The target is a DUF3990 domain-containing protein from a Candidatus Parcubacteria bacterium, or possibly one domain of it. Its site combines an exposed strand with nearby loops and short stretches of helix.

Target sequence: MTYLYHGSTTQNLKILEPRKRHTPYGEMNASIYATPSPAFAAAHSFPWTTDEGVELNVHGDHIVLTLPIGMKVRLQVPVSIYKVEDTGFVPTVKEITGYTWHTEQPVEIIEEIKYLSVEEAIVRSGGEVKYI

Starting design, a 93-residue minibinder: MRFRDLEDAIRGMLEILRSIGASEEVLEEARRLAEELQREHPSNRFDLEWHRYNINGTKLDIVTLFFVREEDKELLGSLAVFNVNGRFSFRPN

Here is the predicted structure of the unmutated complex.
């Protein structure tokens, strides 16, 4: 049994629903994105772009989100990490990341882990936030 | 970044692609695909995003141009350009 994680500032969900949205992967179908890494999920629960100075470094199951100190306020938003089973998920960007999976079907939530902030969610999930 | 004019959006995209090492051929193909997407999905708003990752030593840049209808915010198309350690590929949708 393998679990995946989805981060969202929308809390108290019981089912994840596919949604058509801007994603870094250019997908057009309504989808749910999830990852084996709760820290990776937390890092994608808020919008960011590299032209703003943001970069994500991944070393095994350790992730480091690097961003300008001026963006710290963007991480001070309550967030939930949703735990789901991997049933029905397929790799999104397969060979290069192994960290993004998606499905076009609704998914029942096994557990919701609430954090007071995106920053706390990253750190408590074993990740690191680095300000520059 | 948000643009109202396709040409401004393409120039922005090409500037980012050039900054991450895209060859002239990659720039030409990115422009061609963006123009084709506009013909297929006439749009009046263009959003440009750049995401950089370093995953277990593999450098990944994803530069994505979104084609949007401003009136209802409907996403009509997208072009993602992937750079994986200097190898470029395209994902038009």
């Amino acid at each position: 049994m393998t679990y995946l994680y989805h981060g969202s500032t929308t809390q108290n969900l019981k089912i994840l629903e596919p949604r058509k949205r801007h994603t870094p992967y250019g997908e057009m179908n309504a989808s749910i994105y999830a990852t084996p890494s709760p820290a990776f999920a937390a890092a994608h629960s808020f919008p960011w772009t590299t032209d703003e100075g943001v970069e994500l470094n991944v070393h095994g199951d350790h992730i480091v989100l690097t961003l300008p100190i001026g963006m710290k306020v963007r991480l001070q938003v309550p967030v939930s990490i949703y735990k789901v089973e991997d049933t029905g998920f397929v790799p999104t960007v397969k060979e290069i990341t192994g960290y993004t999976w998606h499905t076009e079907q609704p998914v029942e939530i096994i557990e919701e882990i609430k954090y007071l902030s995106v920053e706390e969610a990253i750190v408590r999930s074993g990740g690191e936030v680095k300000y520059i | 970044m948000r643009f109202r004019d396709l040409e401004d959006a393409i120039r922005g995209m090409l500037e980012i692609l050039r900054s991450i090492g895209a060859s002239e051929e990659v720039l030409e193909e990115a422009r061609r695909l963006a123009e084709e997407l506009q013909r297929e999905h006439p749009s009046n708003r263009f959003d440009l995003e750049w995401h950089r990752y370093n995953i277990n030593g593999t450098k990944l840049d994803i530069v994505t141009l979104f084609f949007v209808r401003e009136e209802d915010k409907e996403l009509l198309g997208s072009l993602a350009v992937f750079n994986v350690n200097g190898r470029f590929s395209f994902r038009p949708n």

The binder's second strand pairs with the target's backbone at Thr50, Leu56 and Val58, while its later strands face the target loop from Lys20 to Met28. All structures and binding outcomes here are computed, not measured. Each design makes substitutions in the template, meaning the best binder so far.

We begin with V68M, in the binder's third strand, where valine only grazes the target's His22. Benchmarked against the template, the variant ranks about equally for predicted binding. Methionine does rest against His22, but that apparently adds little, and valine stays.

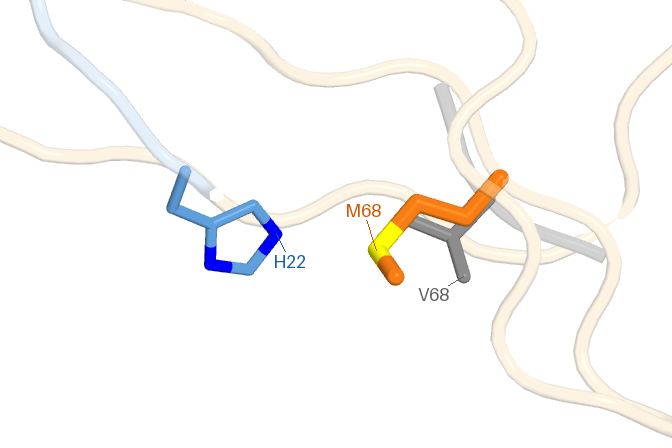
V68M beside the target's His22, with the old side chain gray, the new one orange and target residues blue. Throughout, dashed lines are the polar contacts of just the one model drawn; the text counts only contacts that most of the models share.

In the same strand, F66W replaces a phenylalanine that lies against the target's His22. The variant's modelled grip is tighter than before. Tryptophan also reaches the target's Thr23, Gly26 and Met28, so its larger ring probably covers the loop more fully. This design becomes the template.

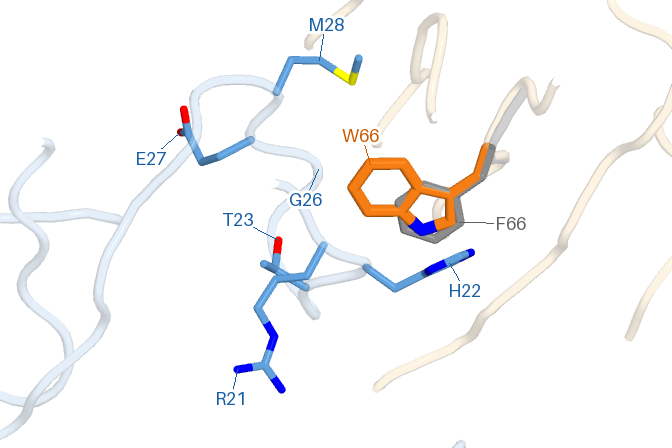
F66W with the target loop from Arg21 to Met28.

R52K, N54Y and I55R all alter the pairing strand. Binder Arg52 and Asn54 hydrogen-bond to the target's backbone, and Ile55 nestles against the target's Val58, Ile96 and Tyr99. Swap in all three and the binder is predicted to end up much weaker. Positions 52 and 54 keep their contacts, while Arg55 loses Ile96 and bonds to the backbone of the target's Thr97. A charge in that greasy patch is a plausible cause, though it is not tested alone.

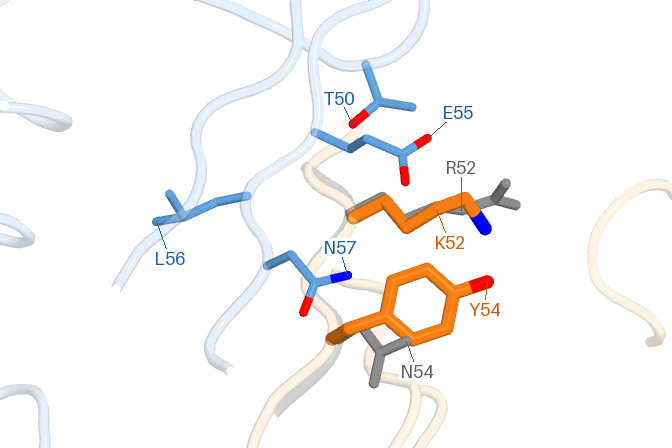
R52K and N54Y with the target's Thr50, Glu55, Leu56 and Asn57.

The next design combines R52S, L75I and L76R. Arg52 touches the target's Thr50, Glu55 and Leu56, Leu75 lies along its Lys20 to His22, and Leu76 brushes its Met28. Were the binder to take these on, the predicted result would be a loss of binding. Ile75 adds Met28 and Arg76 still only brushes it, but Ser52 retains just Thr50, and binder Glu74 loses its salt bridge to the target's Lys20. Either loss could contribute.

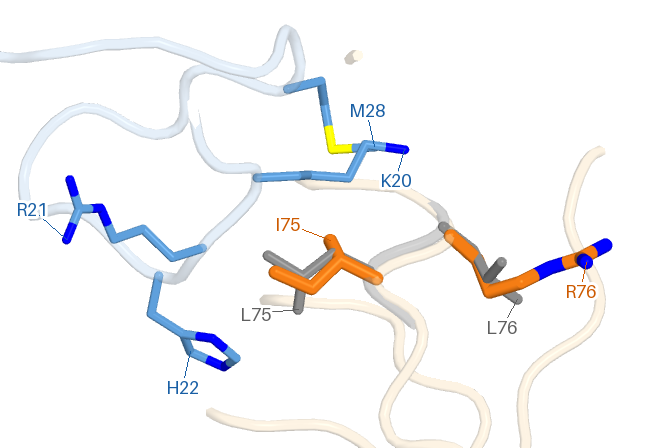
L75I and L76R with the target's Lys20, Arg21, His22 and Met28.

G77A adds a methyl group in the fourth strand, where glycine scarcely reaches the target's Met28. In this mutant, computed binding is essentially preserved. Alanine makes the same faint contact, so the methyl seems to fit without contributing. The template keeps glycine.

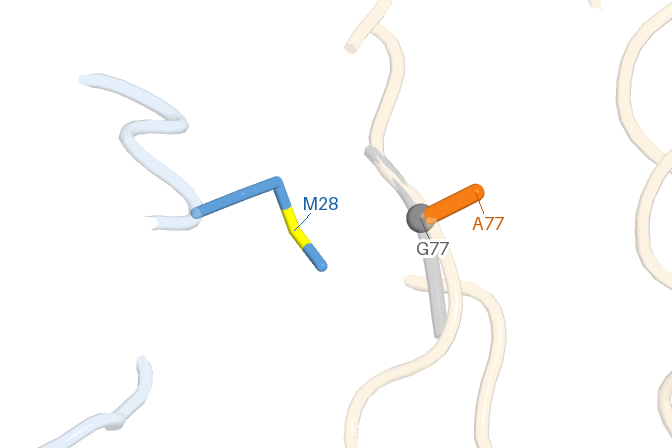
G77A near the target's Met28.

Now consider N54V, S78A and V84T. Asn54 pairs with the target's strand and touches its Asn57, Ser78 hydrogen-bonds to the backbone of its Gly26, and Val84 leans on its Glu95. Given these substitutions, the variant is expected to surpass the template in binding. Val54 keeps the pairing and adds Glu55, Ala78 trades the hydrogen bond for contact with Met28, and Thr84 eases away from Glu95. Valine's liking for strands and alanine's snug fit may both help, but their shares cannot be separated. All three enter the template.

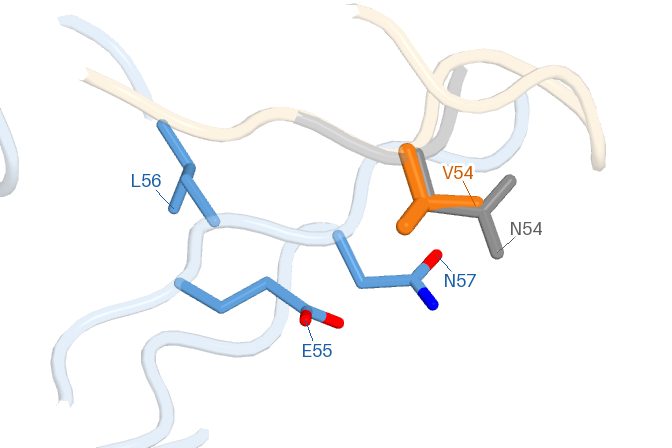
N54V with the target's Glu55, Leu56 and Asn57.

L60N, L76I and T84N change a leucine resting on the target's Glu95 and two residues that skim its Met28 and Glu95, respectively. Against the template, this design ranks far lower for predicted binding. The binder shifts position, with Ile76 pairing with the backbone of the target's His22 and binder Asp47, Glu49 and His51 losing contacts. No single substitution can be blamed, and the template stands.

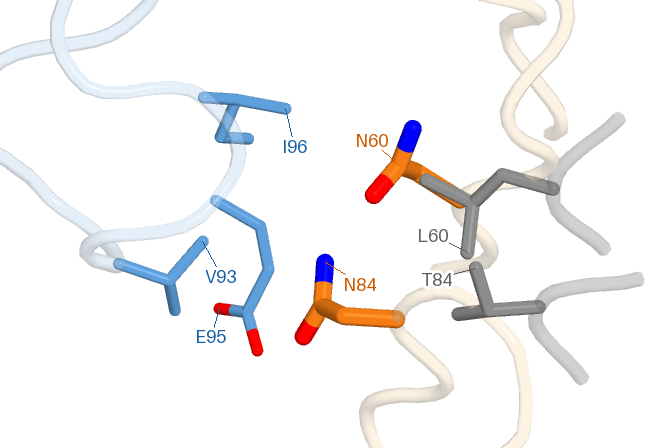
L60N and T84N with the target's Val93, Glu95 and Ile96.

W66N, L75V and F82L shrink three hydrophobic side chains. Trp66 and Leu75 cover the target's Lys20 to Met28 loop, and Phe82 sits on its Val93 and Glu95. The predicted grip is much looser than before. Asn66 holds only His22, Val75 lets go of Lys20 and Met28, and Leu82 hardly reaches its partners. The combined loss of nonpolar coverage is the likely reason.

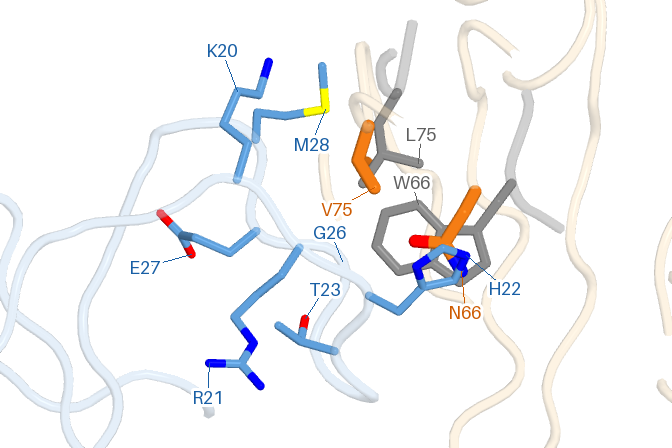
L75V and W66N with the target loop from Lys20 to Met28.

W50Y changes a tryptophan in the pairing strand that bonds to the target's Thr50 and covers both Thr50 and Asp51. Swap in tyrosine and the modelled binder ends up weaker. The backbone pairing survives, but the contact with Asp51 and a further hydrogen bond to Thr50 disappear. The smaller ring probably cannot span both residues, so tryptophan stays.

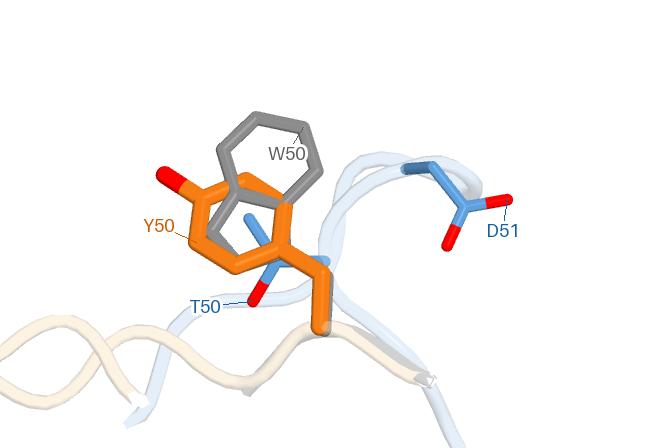
W50Y with the target's Thr50 and Asp51.

L75K replaces the leucine that touches the target's Lys20, Arg21, His22 and Met28, with a backbone hydrogen bond to Lys20. Were the binder to adopt it, the expected result would be a large loss of binding. Lysine keeps only Arg21 and His22. It removes a hydrophobic partner for Met28 and brings positive charge close to Lys20 and Arg21, both of which probably hurt.

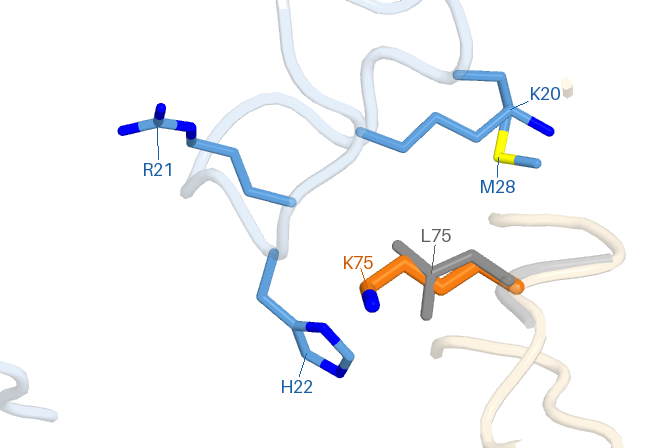
L75K with the target's Lys20, Arg21, His22 and Met28.

E49D, I62H and N93M fall on three different strands. Glu49 touches the target's His22 and Thr49, Ile62 meets its Tyr25, and Asn93 bonds to the backbone of its Gly26 while touching Met28. In this mutant, predicted binding is greatly diminished. Asp49 turns to Tyr25, and neither His62 nor Met93 finds a lasting partner. The cost may be spread across all three, and none is kept.

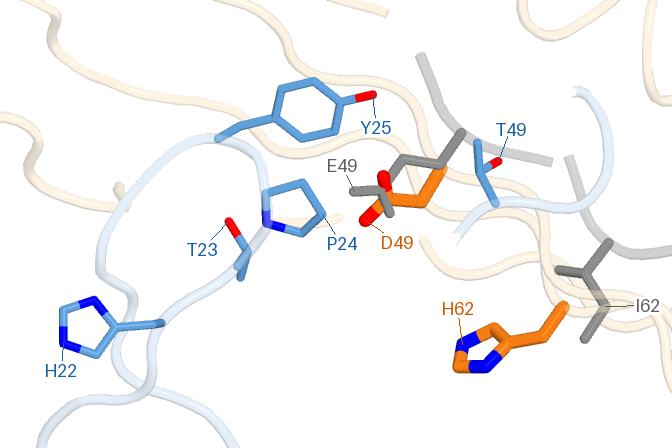
E49D and I62H with the target's His22 to Tyr25 and Thr49.

Another design brings together R52D, L60I and A78L. Arg52 lies against the target's Thr50 and Glu55, Leu60 against its Glu95, and Ala78 against its Gly26 and Met28. With these, the variant is expected to fall far short of the template. No reliable bound arrangement emerges, so there are no new contacts to read. Aspartate might repel Glu55, or leucine might crowd the loop, but both are conjecture.

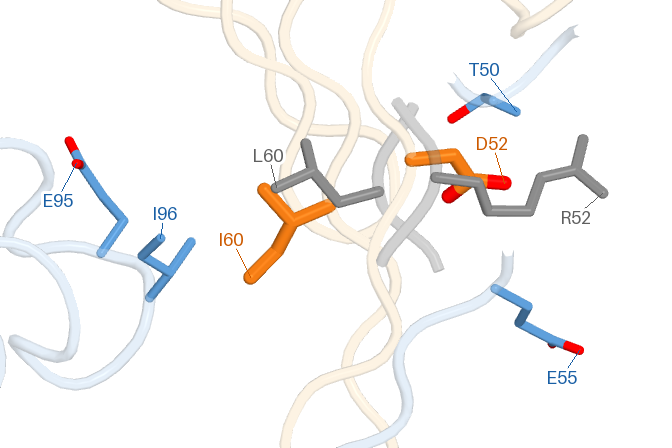
R52D and L60I with the target's Thr50, Glu55, Glu95 and Ile96.

A78I changes only the alanine beside the target's Gly26 and Met28. Set against the template, it ranks far lower for computed binding. The binder is displaced, and Ile78 ends up by the target's Arg21 and His22. Since serine and alanine both fit the original arrangement, the space here is probably too small for a bulkier residue.

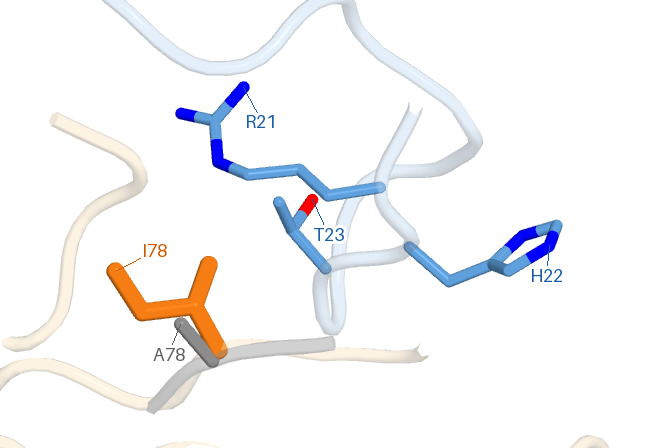
A78I with the target's Arg21, His22 and Thr23, the template superimposed on the variant.

G77F puts a ring on the glycine that is just within reach of the target's Met28. The modelled grip is far looser than before. The binder moves, Phe77 merely grazes the target's Pro24, and binder Asp47, Glu49 and His51 lose contacts. This position seems to have room for a methyl group but not a ring.

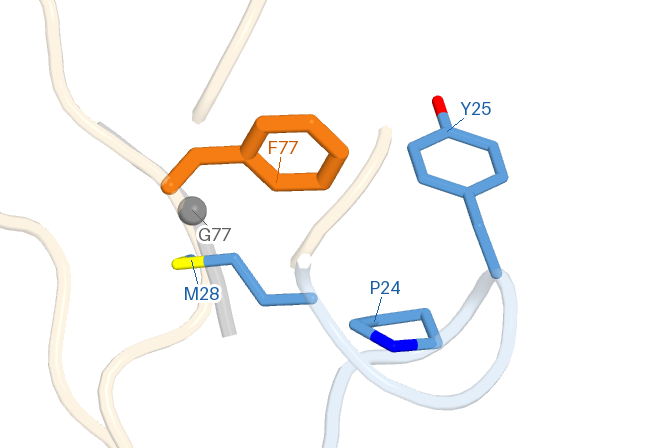
G77F with the target's Pro24, Tyr25 and Met28.

L76W enlarges the neighboring leucine, which also has only a glancing contact with the target's Met28. Swap it in and the binder is predicted to be much weaker. Trp76 meets the target's His22, but in a shifted complex that gives up contacts along the pairing strand. Leucine's light contact does not explain so large an effect; it may instead help shape the binder's own sheet.

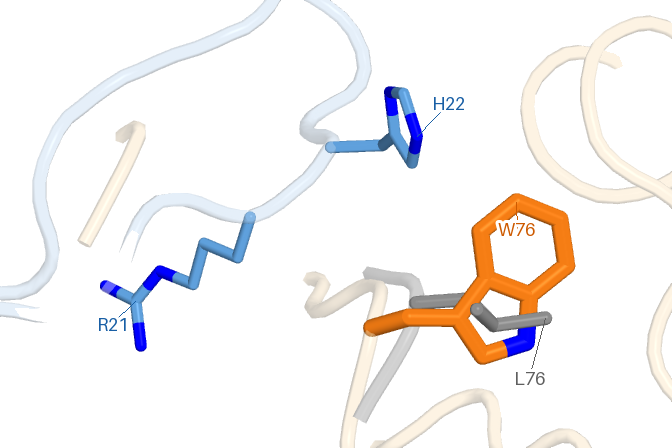
L76W with the target's Arg21 and His22, the template overlaid on the variant.

V54N restores the starting residue, here alongside W66Y and A80F. Val54 touches the target's Glu55 and Asn57, Trp66 spans its loop from His22 to Met28, and Ala80 skims its Tyr25 and Gly26. Were the binder to take on all three, predicted binding would drop. Asn54 loses Glu55, and Tyr66 bonds to the backbone of Thr23 but releases Gly26 and Met28. Phe80 gains contact with Pro24 and Gly26, apparently without making up the difference.

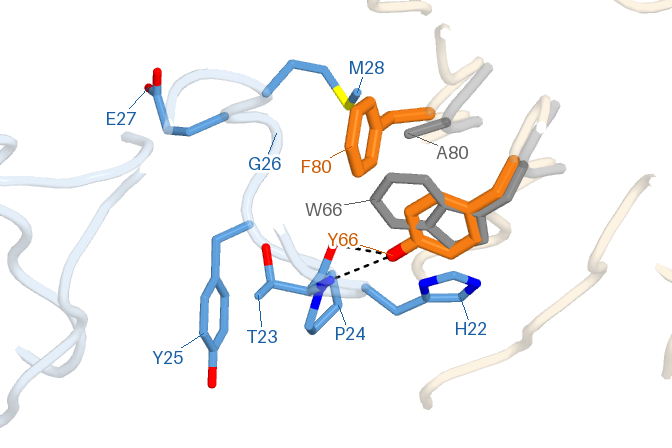
W66Y and A80F with the target loop from His22 to Met28.

I62L, G77R and A80I all face that loop. Ile62 rests on the target's Tyr25, while Gly77 and Ala80 lightly touch its Met28 and its Tyr25 and Gly26, respectively. The mutant's computed binding is sharply diminished. The binder shifts, and none of the new side chains stays in touch with the target. Crowding at position 77 would match the G77F result, though the other substitutions may contribute.

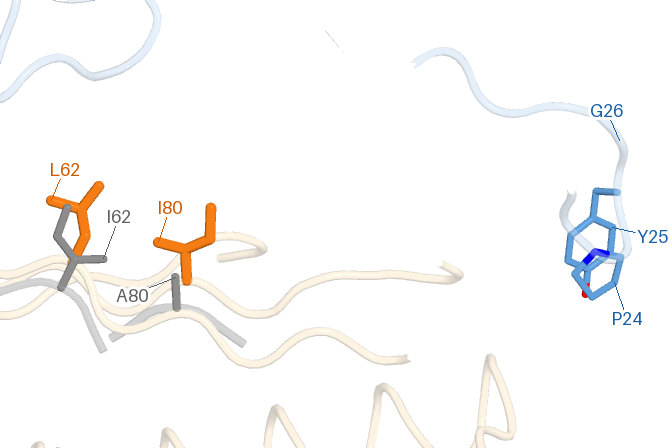
I62L and A80I with the target's Pro24, Tyr25 and Gly26.

E74K reverses the charge of the glutamate that forms a salt bridge with the target's Lys20. Given this substitution, the variant is expected to fall short of the template. Lys74 finds no stable partner, and binder Leu75 and Ala78 slip off the target's Met28. An attraction has probably become a repulsion, so glutamate stays.

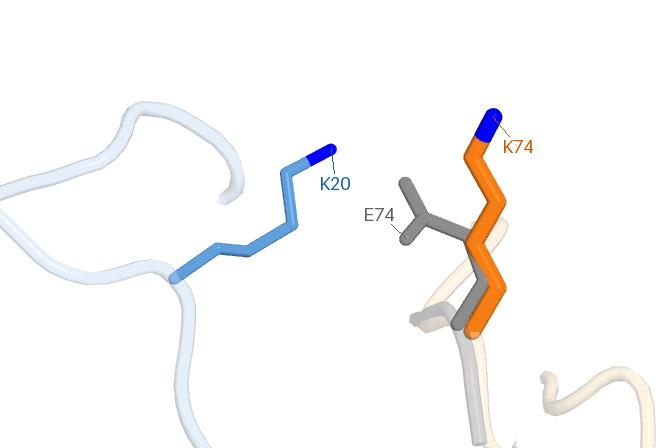
E74K beside the target's Lys20.

F82H replaces the phenylalanine lying on the target's Val93 and Glu95. Compared with the template, the variant ranks far lower for predicted binding. Histidine loses Val93 and only brushes Glu95, and the whole binder shifts. A smaller, more polar ring seems a poor partner for valine, and the template is unchanged.

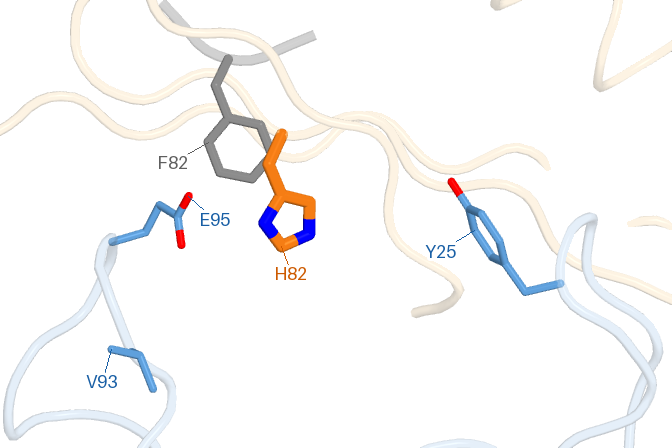
F82H with the target's Tyr25, Val93 and Glu95.

The best design overall carries N54V, F66W, S78A and V84T. Its predicted binding is far better than the starting design's, and its interface is modelled with confidence.

Final sequence: MRFRDLEDAIRGMLEILRSIGASEEVLEEARRLAEELQREHPSNRFDLEWHRYVINGTKLDIVTLWFVREEDKELLGALAVFNTNGRFSFRPN

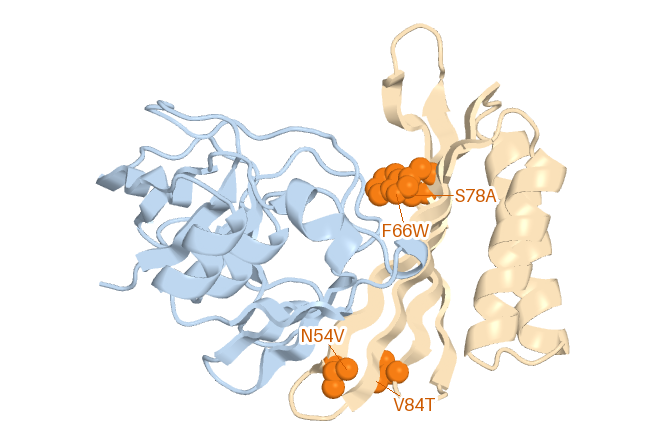
The final complex, with the target pale blue, the binder pale orange and side chains that differ from the start as orange spheres.

For this target, the predictions favor a binder strand that pairs with the backbone at Thr50, Leu56 and Val58. Along that strand, tryptophan at binder position 50 does better than tyrosine. The best design also keeps Arg52 by the target's Glu55, Val54 beside it and hydrophobic Ile55 against the target's Val58, Ile96 and Tyr99, though these three were only varied in combinations. Binder His51 and Tyr53, which flank the target's Trp48, were never varied.

Over the target's Lys20 to Met28 loop, the predictions favor a broad tryptophan at binder position 66, leucine at 75 and a negative charge at 74 to meet Lys20. Across the site, binder position 82 is best served by phenylalanine against the target's Val93. The things to avoid are bulk at binder positions 77 and 78, tryptophan at 76, positive charge at 74 or 75, and smaller or more polar residues at the aromatic anchors. A new contact seems worth having only when it leaves the rest of the interface in place.